The binder covers a mostly helical face of its target, a DUF488 domain-containing protein from Methanobacteriaceae. This face has a few greasy spots set among many acidic side chains, with a more basic patch at one edge. Nothing here has been tested at the bench: the structures are modelled, and each effect is judged by how a structure prediction model scores the interface.

Target: MTRKVFTIGHSNHPFSRFMELIQKQGVQMVVDVRTRPYSKYTPYFSKKPLEEGLKEYHLEYVYLGKKMGGKPDDPRFYHDGELLYHLIEDDAKYQEGLIQLLELAGDNQVVVMCSEEDPFHCHRHHLISQSLLKHGFSITHIRGNGDLEKVRSDYQARLF

Starting binder: MSMLAPIALHLIDFLRRREGRYADSLDAAQALLAFVLRQAKKQGLRQDPIIQKIIRELRRIIRKFKRAVRAKRRAGLPVNSPNQ

Folding the sequences together gives this model.
């Protein structure tokens, strides 16, 4: 089973730049984890145009934002207006999405995508990457300037 | 080697902590079993003793969750009640 996952924020990149960044890494599949997969100012990153654009490059698109999105509407995930990622992680719907992501990432070279360029202001680092680390995956953030930032793995030996 | 067993055991621990939230967790338990069965086939691990124990445990959890949901429905109780 493949153990490497990339992440990216689409930001306001031209589509050609976004493609350049992910194709360098041999990505086969984009997994979209946006709660609302809509982009007013870069409409080519909205769900349908994005899926169509990726198809022309023979890349697959999977939407997981309904189960794994970072801006859920349900107030139970918030305390004093602050989103708490551990509450999302404790949700069974999130774990269903994570199981699907684990299988996709095991079978394909995957990039997990959200809007925000800076992963440290996004659930892709603080929630999804942390979940993947717990399951033995290596995660690398693709930055808008082309830099690669490896997420530190939390390797636990309790299973051996 | 394969990470199938560690992944499955981690998620079994999650499912075991779901006492009282069985209806919203049943779909997750079924998704995990399906994932384990597909990956065991792909990786040639169907006869692995650890994988077989994992499959048996997931089936037990799913039966427990199904029974609990059915019992609450017969009693007229909300099936998604949080554990106290």
């Amino acid at each position: 089973m493949t153990r490497k996952v990339f992440t990216i924020g689409h930001s306001n990149h031209p589509f050609s730049r976004f493609m350049e960044l992910i194709q360098k890494q041999g990505v086969q599949m984009v997994v979209d984890v946006r709660t609302r997969p809509y982009s007013k100012y870069t409409p080519y990153f909205s769900k349908k145009p994005l899926e169509e654009g990726l198809k022309e490059y023979h890349l697959e698109y999977v939407y997981l934002g309904k189960k794994m999105g970072g801006k859920p509407d349900d107030p139970r995930f918030y305390h004093d207006g602050e989103l708490l990622y551990h509450l999302i992680e404790d949700d069974a719907k999130y774990q269903e999405g994570l199981i699907q992501l684990l299988e996709l990432a095991g079978d394909n070279q995957v990039v997990v995508m959200c809007s925000e360029e800076d992963p440290f202001h996004c659930h892709r680092h603080h929630l999804i990457s942390q979940s993947l680390l717990k399951h033995g995956f290596s995660i690398t953030h693709i930055r808008g300037n082309g830099d690669l930032e490896k997420v530190r793995s939390d390797y636990q030996a309790r299973l051996f | 080697m394969s990470m199938l067993a560690p992944i499955a055991l981690h998620l079994i621990d999650f499912l075991r902590r779901r006492e009282g939230r069985y209806a919203d967790s049943l779909d997750a338990a079924q998704a995990l079993l399906a994932f384990v069965l597909r990956q065991a086939k792909k990786q040639g691990l169907r006869q692995d003793p650890i994988i077989q124990k994992i499959i048996r445990e997931l089936r037990r959890i799913i039966r427990k969750f199904k029974r609990a949901v059915r019992a609450k429905r017969r009693a007229g109780l909300p099936v998604n009640s949080p554990n106290q």

On the target, the acidic residues are Glu89, Asp90, Asp91, Glu96, Glu103 and Asp107. Ala92, Ile99 and Leu102 supply the greasy ground between them, and Lys134, His135 and Gly136 form the edge. The binder, a minibinder of 84 residues, meets this face with two helices and the loop that joins them. From its first helix, Ile7, His10 and Leu11 sit against target His135, Leu11 also reaches target Ile99, and Phe14 lies over target Asp90, Ala92 and Gln95. In the loop, Arg18 and Arg21 both pair with target Asp90. From the second helix, Leu32 and Phe35 rest on target Ile99, Arg38 and Gln39 hold target Glu103, and Lys42 pairs with target Asp107. The starting design is the first running best, and each mutant below is made from the running best of its moment.

The first mutant is Ala31→Ser/Gln39→Asp, and it is predicted to bind far more weakly. In the running best, Ala31 only grazes target Ile99, while Gln39 hydrogen-bonds to target Glu103. With the two mutations together, the model no longer places the binder with confidence, so there are no new contacts to compare. Asp39 probably hurts, since it brings a negative charge towards target Glu103 and Asp107, but the pair doesn't show how much Ser31 adds. The running best stands.

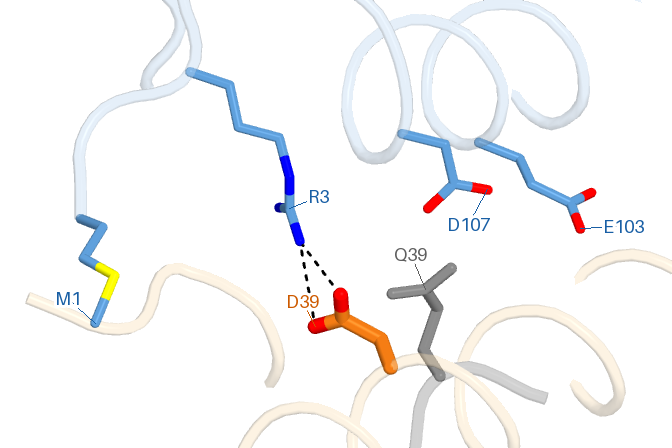
Close-up of Gln39→Asp near target Met1, Arg3, Glu103 and Asp107, with the old side chain in gray, the new one in orange and the target's residues in blue. Each close-up shows one of several predicted models, with close polar atoms joined by dashes; some don't hold up in repeat predictions, and the text doesn't count them.

In the mutant Leu11→Tyr/Gln39→Asn, computed binding goes down by a wide margin. Leu11 is a greasy contact for target Ile99 and His135, and Gln39 is again the partner of target Glu103. The model loses its firm placement of the binder here too. Tyr is larger than Leu and carries a polar hydroxyl, which may suit this spot poorly, but Asn39 changes at the same time and could share the blame. Neither mutation is kept.

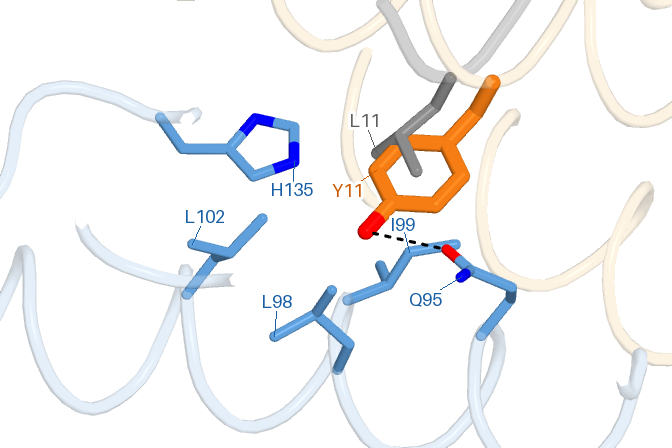
Close-up of Leu11→Tyr near target Gln95, Leu98, Ile99, Leu102 and His135.

Asp24→Trp is a single mutation at the start of the second helix, and the mutant is predicted to bind far more weakly. Asp24 has only slight contact with target Ala92 and Glu96, so little seems to be at stake, and removing a negative charge near Glu96 could even look attractive. Yet the binder loses its confident placement. The likeliest reason is size: Trp is far bulkier than Asp, and the helix may have no room for it this close to the target. The running best is unchanged.

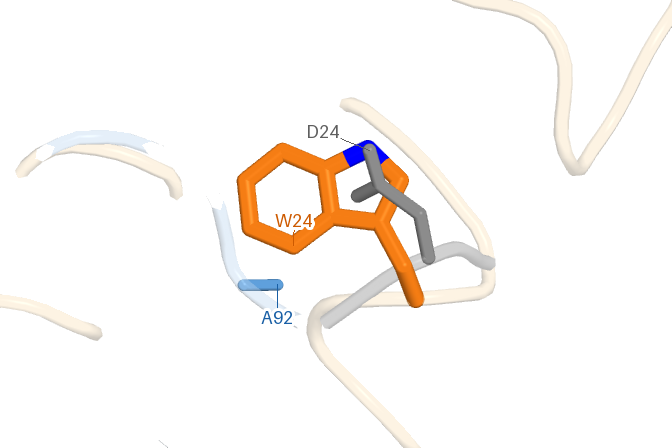
Close-up of Asp24→Trp near target Ala92, with the mutant laid onto the earlier design's pose.

Next comes Phe14→Tyr/Phe35→Asn, and computed binding drops sharply. Phe14 covers target Asp90, Ala92 and Gln95, and Phe35 lies against target Ile99 and Glu103. The mutant has no reliable pose. Asn35 is small and polar where a greasy side chain met Ile99, which probably costs contact. Tyr14 is the milder change, but this pair can't clear it. Both mutations are dropped.

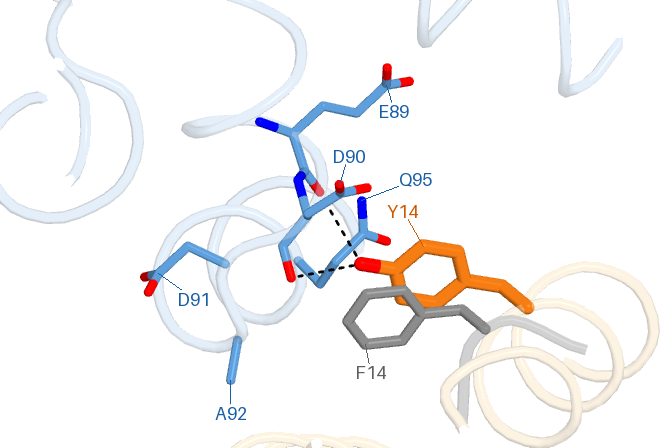
Close-up of Phe14→Tyr near target Glu89, Asp90, Asp91, Ala92 and Gln95.

The mutant His10→Arg/Phe14→Met is predicted to bind far more weakly. His10 sits against target His135, with target Lys134 next to it, and Phe14 holds its place over Ala92 and Gln95. Once both are changed, the predicted complex is no longer trustworthy. Arg10 puts a full positive charge beside a basic patch, a plausible source of repulsion. Met14 stays greasy but gives up the aromatic ring, and its share of the loss is unknown. The running best stays as it is.

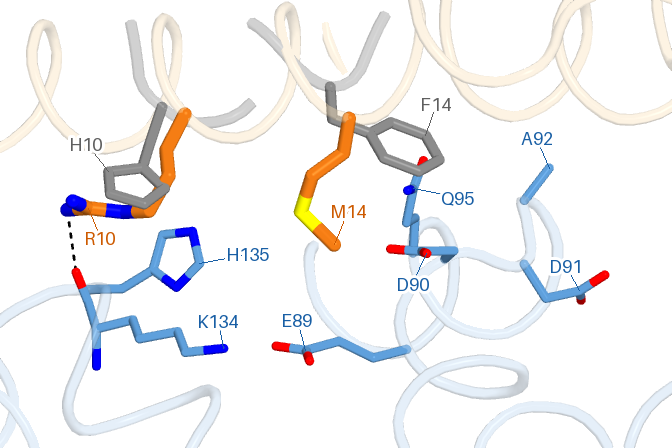
Close-up of His10→Arg and Phe14→Met near target Glu89, Asp90, Asp91, Ala92, Gln95, Lys134 and His135.

With Leu11→Ser/Arg21→Leu, computed binding goes down, again by a lot. Leu11 is the greasy contact to target Ile99 and His135, and Arg21 pairs with the negative charge of target Asp90. The model can't settle on a pose for the mutant. Each mutation plausibly removes something useful, since Ser is too small and polar to replace Leu, and Leu can't answer a charge as Arg does. The two effects can't be separated, and neither mutation is carried forward.

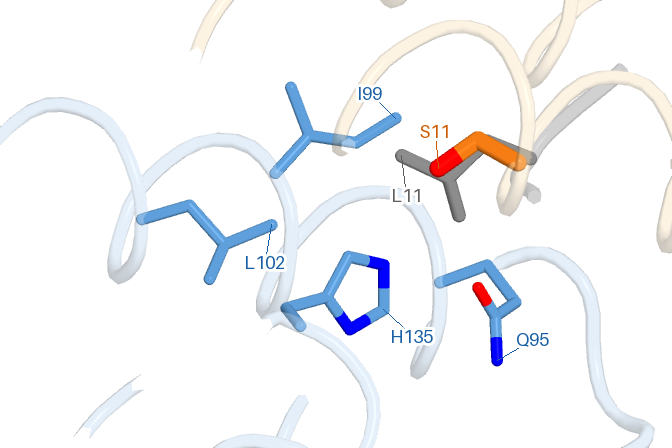
Close-up of Leu11→Ser near target Gln95, Ile99, Leu102 and His135.

The mutant His10→Asn/Arg18→Gln is predicted to bind more tightly, and it becomes the running best. Asn10 still sits against target His135, as His10 did. Gln18 gives up the salt bridge to target Asp90 and the hydrogen bond to its backbone, keeping only slight contact, while Phe14 now also touches target Asp91. Asn is small and uncharged, which may suit the basic edge. Losing the charge pair looks affordable in this setting, although the mutant doesn't say which mutation brings the gain. Asn10 and Gln18 are present in everything that follows.

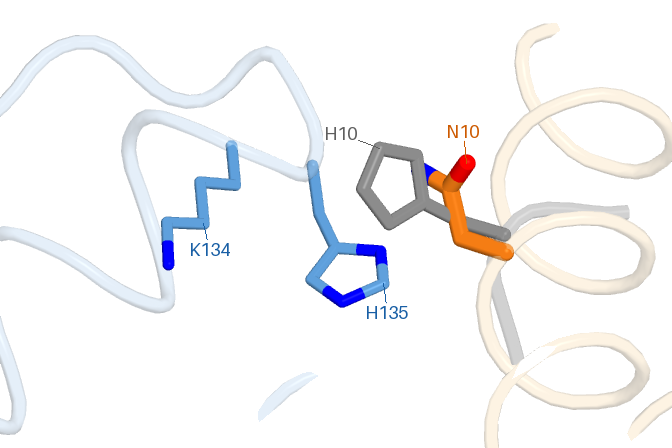
Close-up of His10→Asn near target Lys134 and His135.

Leu32→Tyr is tried alone, and the mutant is predicted to bind far more weakly. This time the pose can be read. Leu32 rests on target Ile99; Tyr32 does so as well and adds target Gln95, and the backbone of Ala28 gains a hydrogen bond to target Glu96. Against that, Leu11 loses its contact with target His135. Perhaps the larger side chain shifts the binder enough to disturb the first helix, so extra contacts at one position don't make up for it. Leu32 stays.

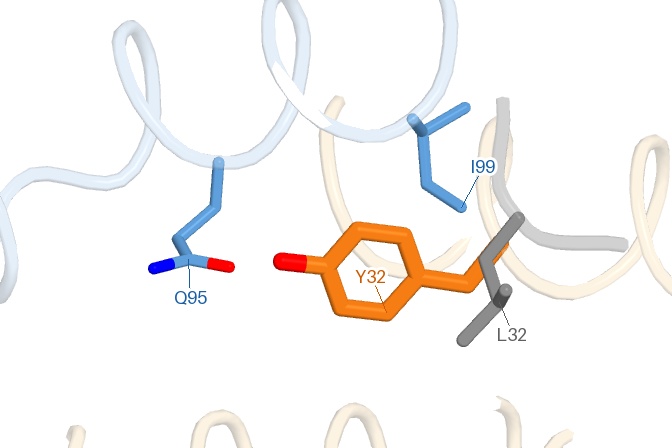
Close-up of Leu32→Tyr near target Gln95 and Ile99.

For Ile7→Pro/Phe14→Asn, computed binding falls steeply. Ile7 lies against target His135, and Phe14 spans target Asp90, Asp91, Ala92 and Gln95. The mutant has no dependable pose. Pro is a poor fit inside a helix, and Asn lacks the greasy ring of Phe, so either change could do harm, and both sit on the same helix. The running best is kept.

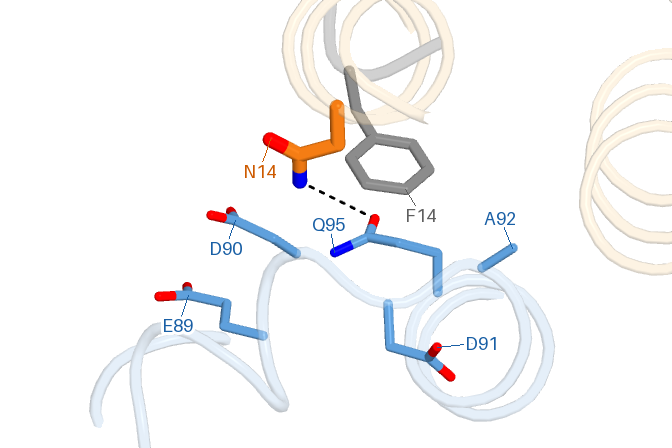
Close-up of Phe14→Asn near target Glu89, Asp90, Asp91, Ala92 and Gln95.

The mutant Lys42→Trp is predicted to bind more weakly, a plain loss rather than a collapse. Lys42 forms a salt bridge with target Asp107. Trp42 finds no lasting contact with the target at all. As this is the only mutation, the reading is fairly direct: the position probably relies on a positive charge facing an acidic residue, and an uncharged ring can't replace it. Lys42 remains.

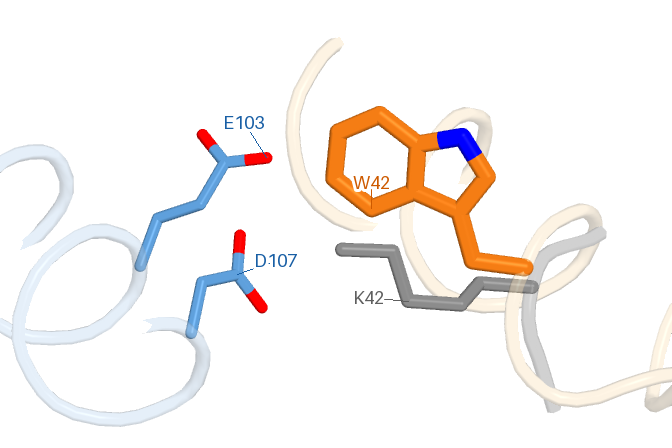
Close-up of Lys42→Trp near target Glu103 and Asp107.

Ala31→Pro/Gln84→Ile takes computed binding far down. Ala31 has light contact with target Glu96 and Ile99, while Gln84, in the tail, touches nothing steadily. The modelled complex loses its definition. Pro31 falls within the second helix, which carries much of the interface, and Pro tends to disrupt helices, so it is the likelier culprit, though Ile84 isn't tested apart from it. Neither is retained.

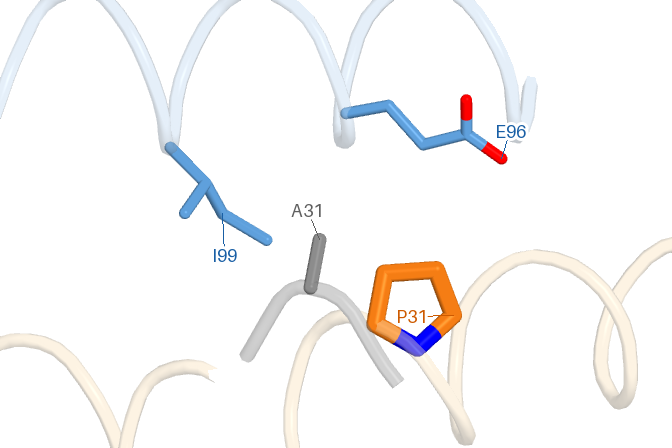
Close-up of Ala31→Pro near target Glu96 and Ile99.

In the mutant Gln84→Asp, computed binding stays about level. Neither Gln84 nor Asp84 has steady contact with the target, which fits the flat result. At the other end of the chain Met3 picks up target Phe137, but this brings no clear benefit. The running best keeps Gln84.

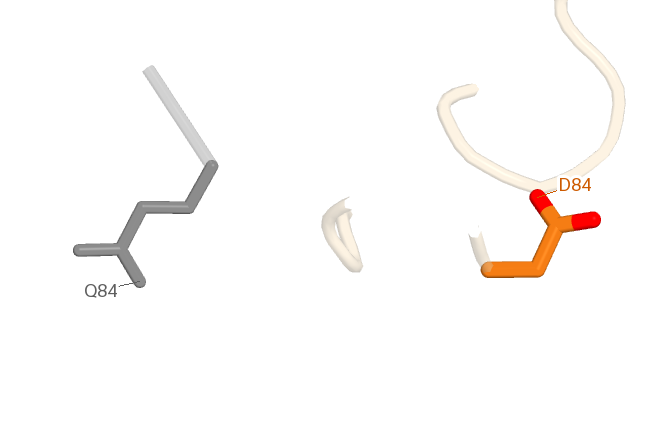
Close-up of Gln84→Asp, with the old binder laid onto the new pose and no target residue close enough to be drawn.

The mutant Arg17→His is predicted to bind more tightly and becomes the running best. Residue 17, at the end of the first helix, has no steady contact with the target before or after. Elsewhere, Arg21 now lies against target Arg76, and Phe14 lets go of target Asp91. One contact gained and one lost don't explain the improvement, so the cause stays open. His17 joins Asn10 and Gln18.

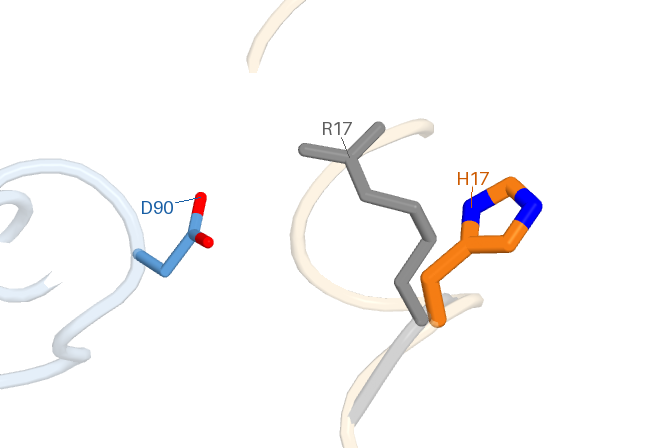
Close-up of Arg17→His near target Asp90.

Leu11→Tyr/Arg21→Tyr is predicted to bind far more weakly. Leu11 still bridges target Ile99 and His135, and Arg21 lies along target Arg76 despite the matching charges. The mutant's pose can't be trusted. As before, Tyr may be too large or too polar where Leu11 sits, but this is the second time it arrives with a partner, so the doubt remains. Leu11 and Arg21 both stay.

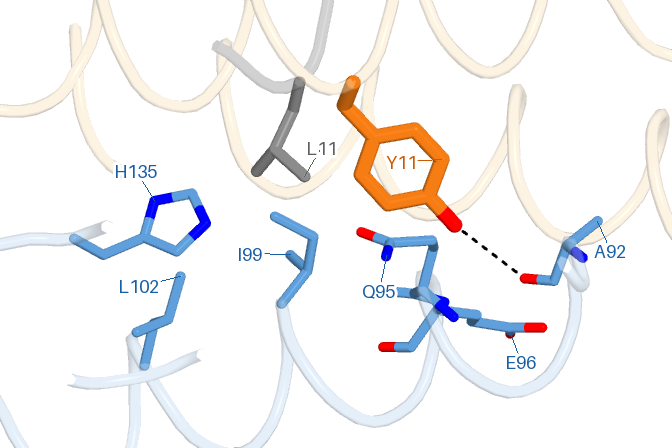
Close-up of Leu11→Tyr near target Ala92, Gln95, Glu96, Ile99, Leu102 and His135.

With Glu19→Lys/Phe35→Met, computed binding goes up, and the mutant becomes the running best. Met35 keeps the contacts of Phe35 with target Ile99 and Glu103. Residue 19, in the loop, has no steady contact either way. Nearby, Ala28 settles against target Glu96, and Gln39 adds close contact with target Glu103. Met is greasy like Phe but more flexible, which may ease this fit; Lys19 also swaps a negative charge for a positive one opposite an acidic face. Either could be behind the gain. Both are carried forward.

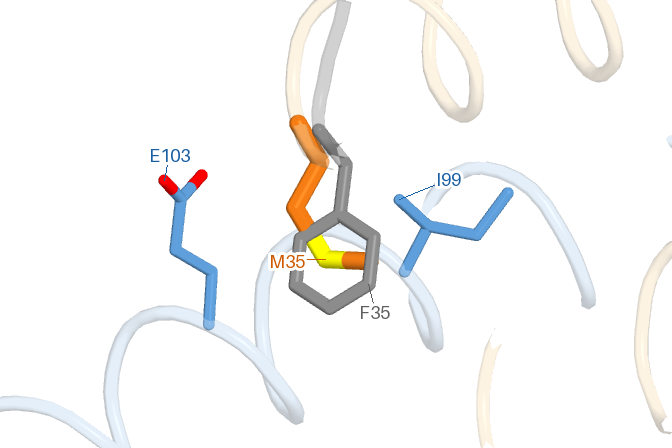
Close-up of Phe35→Met near target Ile99 and Glu103.

The mutant Ala31→Ile/Lys42→Ser is predicted to bind far more weakly. Ala31 is close to target Glu96 and Ile99 without pressing on them, and Lys42 has its salt bridge to target Asp107. No reliable pose survives. Ser42 can't carry the charge that faces Asp107, which probably contributes, and Ile31 may add unwelcome bulk. The running best holds.

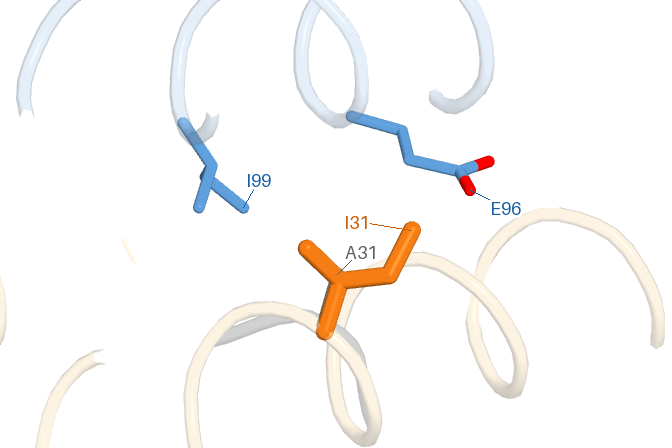
Close-up of Ala31→Ile near target Glu96 and Ile99, with the mutant laid onto the earlier design's pose.

For Asp27→Arg, computed binding is essentially unchanged. Asp27 sits near target Glu96, two negative charges side by side, and Arg27 turns this into a salt bridge. On charge alone that should help, and the contacts don't show why it doesn't. The running best keeps Asp27.

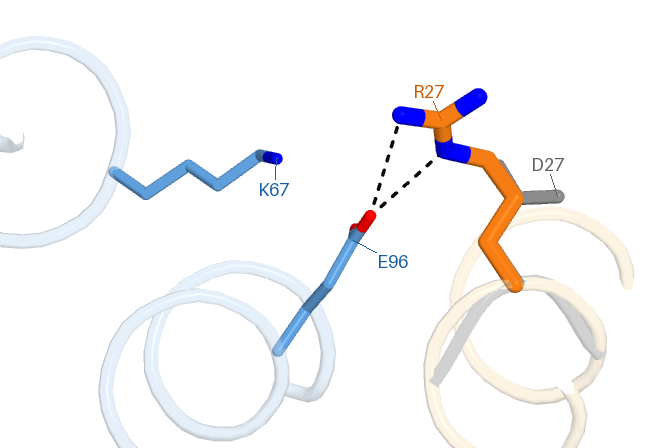
Close-up of Asp27→Arg near target Lys67 and Glu96.

The overall best is therefore the design carrying Asn10, His17, Gln18, Lys19 and Met35, and it is predicted to bind far more tightly than the start. In its confident model, Asn10 also hydrogen-bonds to the backbone of target Lys134, and Gln39 hydrogen-bonds to both target Glu103 and Asp107.

Final binder: MSMLAPIALNLIDFLRHQKGRYADSLDAAQALLAMVLRQAKKQGLRQDPIIQKIIRELRRIIRKFKRAVRAKRRAGLPVNSPNQ

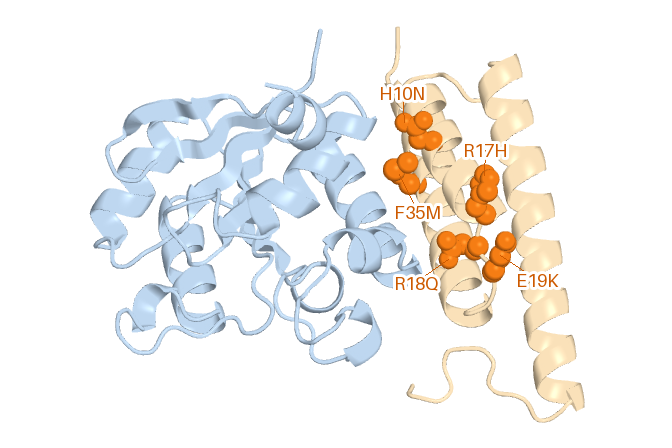
The whole final complex, with the target in pale blue, the binder in pale orange and the side chains that differ from the start as orange spheres.

What this target wants, as far as the predictions go, is a greasy strip flanked by well-placed polar and basic side chains. Leu11, Leu32 and residue 35 serve target Ile99. Leu32 has the clearest case, because Tyr fails there on its own. At 11, Tyr and Ser both fail, but always beside another mutation. At 35, Met does well alongside Lys19, while Asn fails alongside Tyr14. Phe14 covers target Ala92 and Gln95, and Tyr, Met and Asn all fail there, each in a pair, so keeping Phe is the cautious choice.

Facing the acidic residues, the predictions favor Lys at 42 opposite target Asp107: Trp alone weakens computed binding, and Ser fails in a pair. Arg38 and Gln39 hold target Glu103; Arg38 is never varied, and Asp and Asn at 39 fail only in company. Not every charge pair pays, though. Gln18 gives one up within an improved mutant, and Arg27 gains one for nothing. Next to target Lys134 and His135, a small neutral Asn10 appears in a gain and a charged Arg10 in a loss, both times with a partner.

The things to avoid are bulk at 24, where Trp alone is very costly, and, more tentatively, any change at Ala31, where Ser, Pro and Ile all fail in pairs. Pro within either helix is a poor bet. Positions without target contact still deserve a look, since His17 alone improves the prediction for reasons the contacts don't reveal.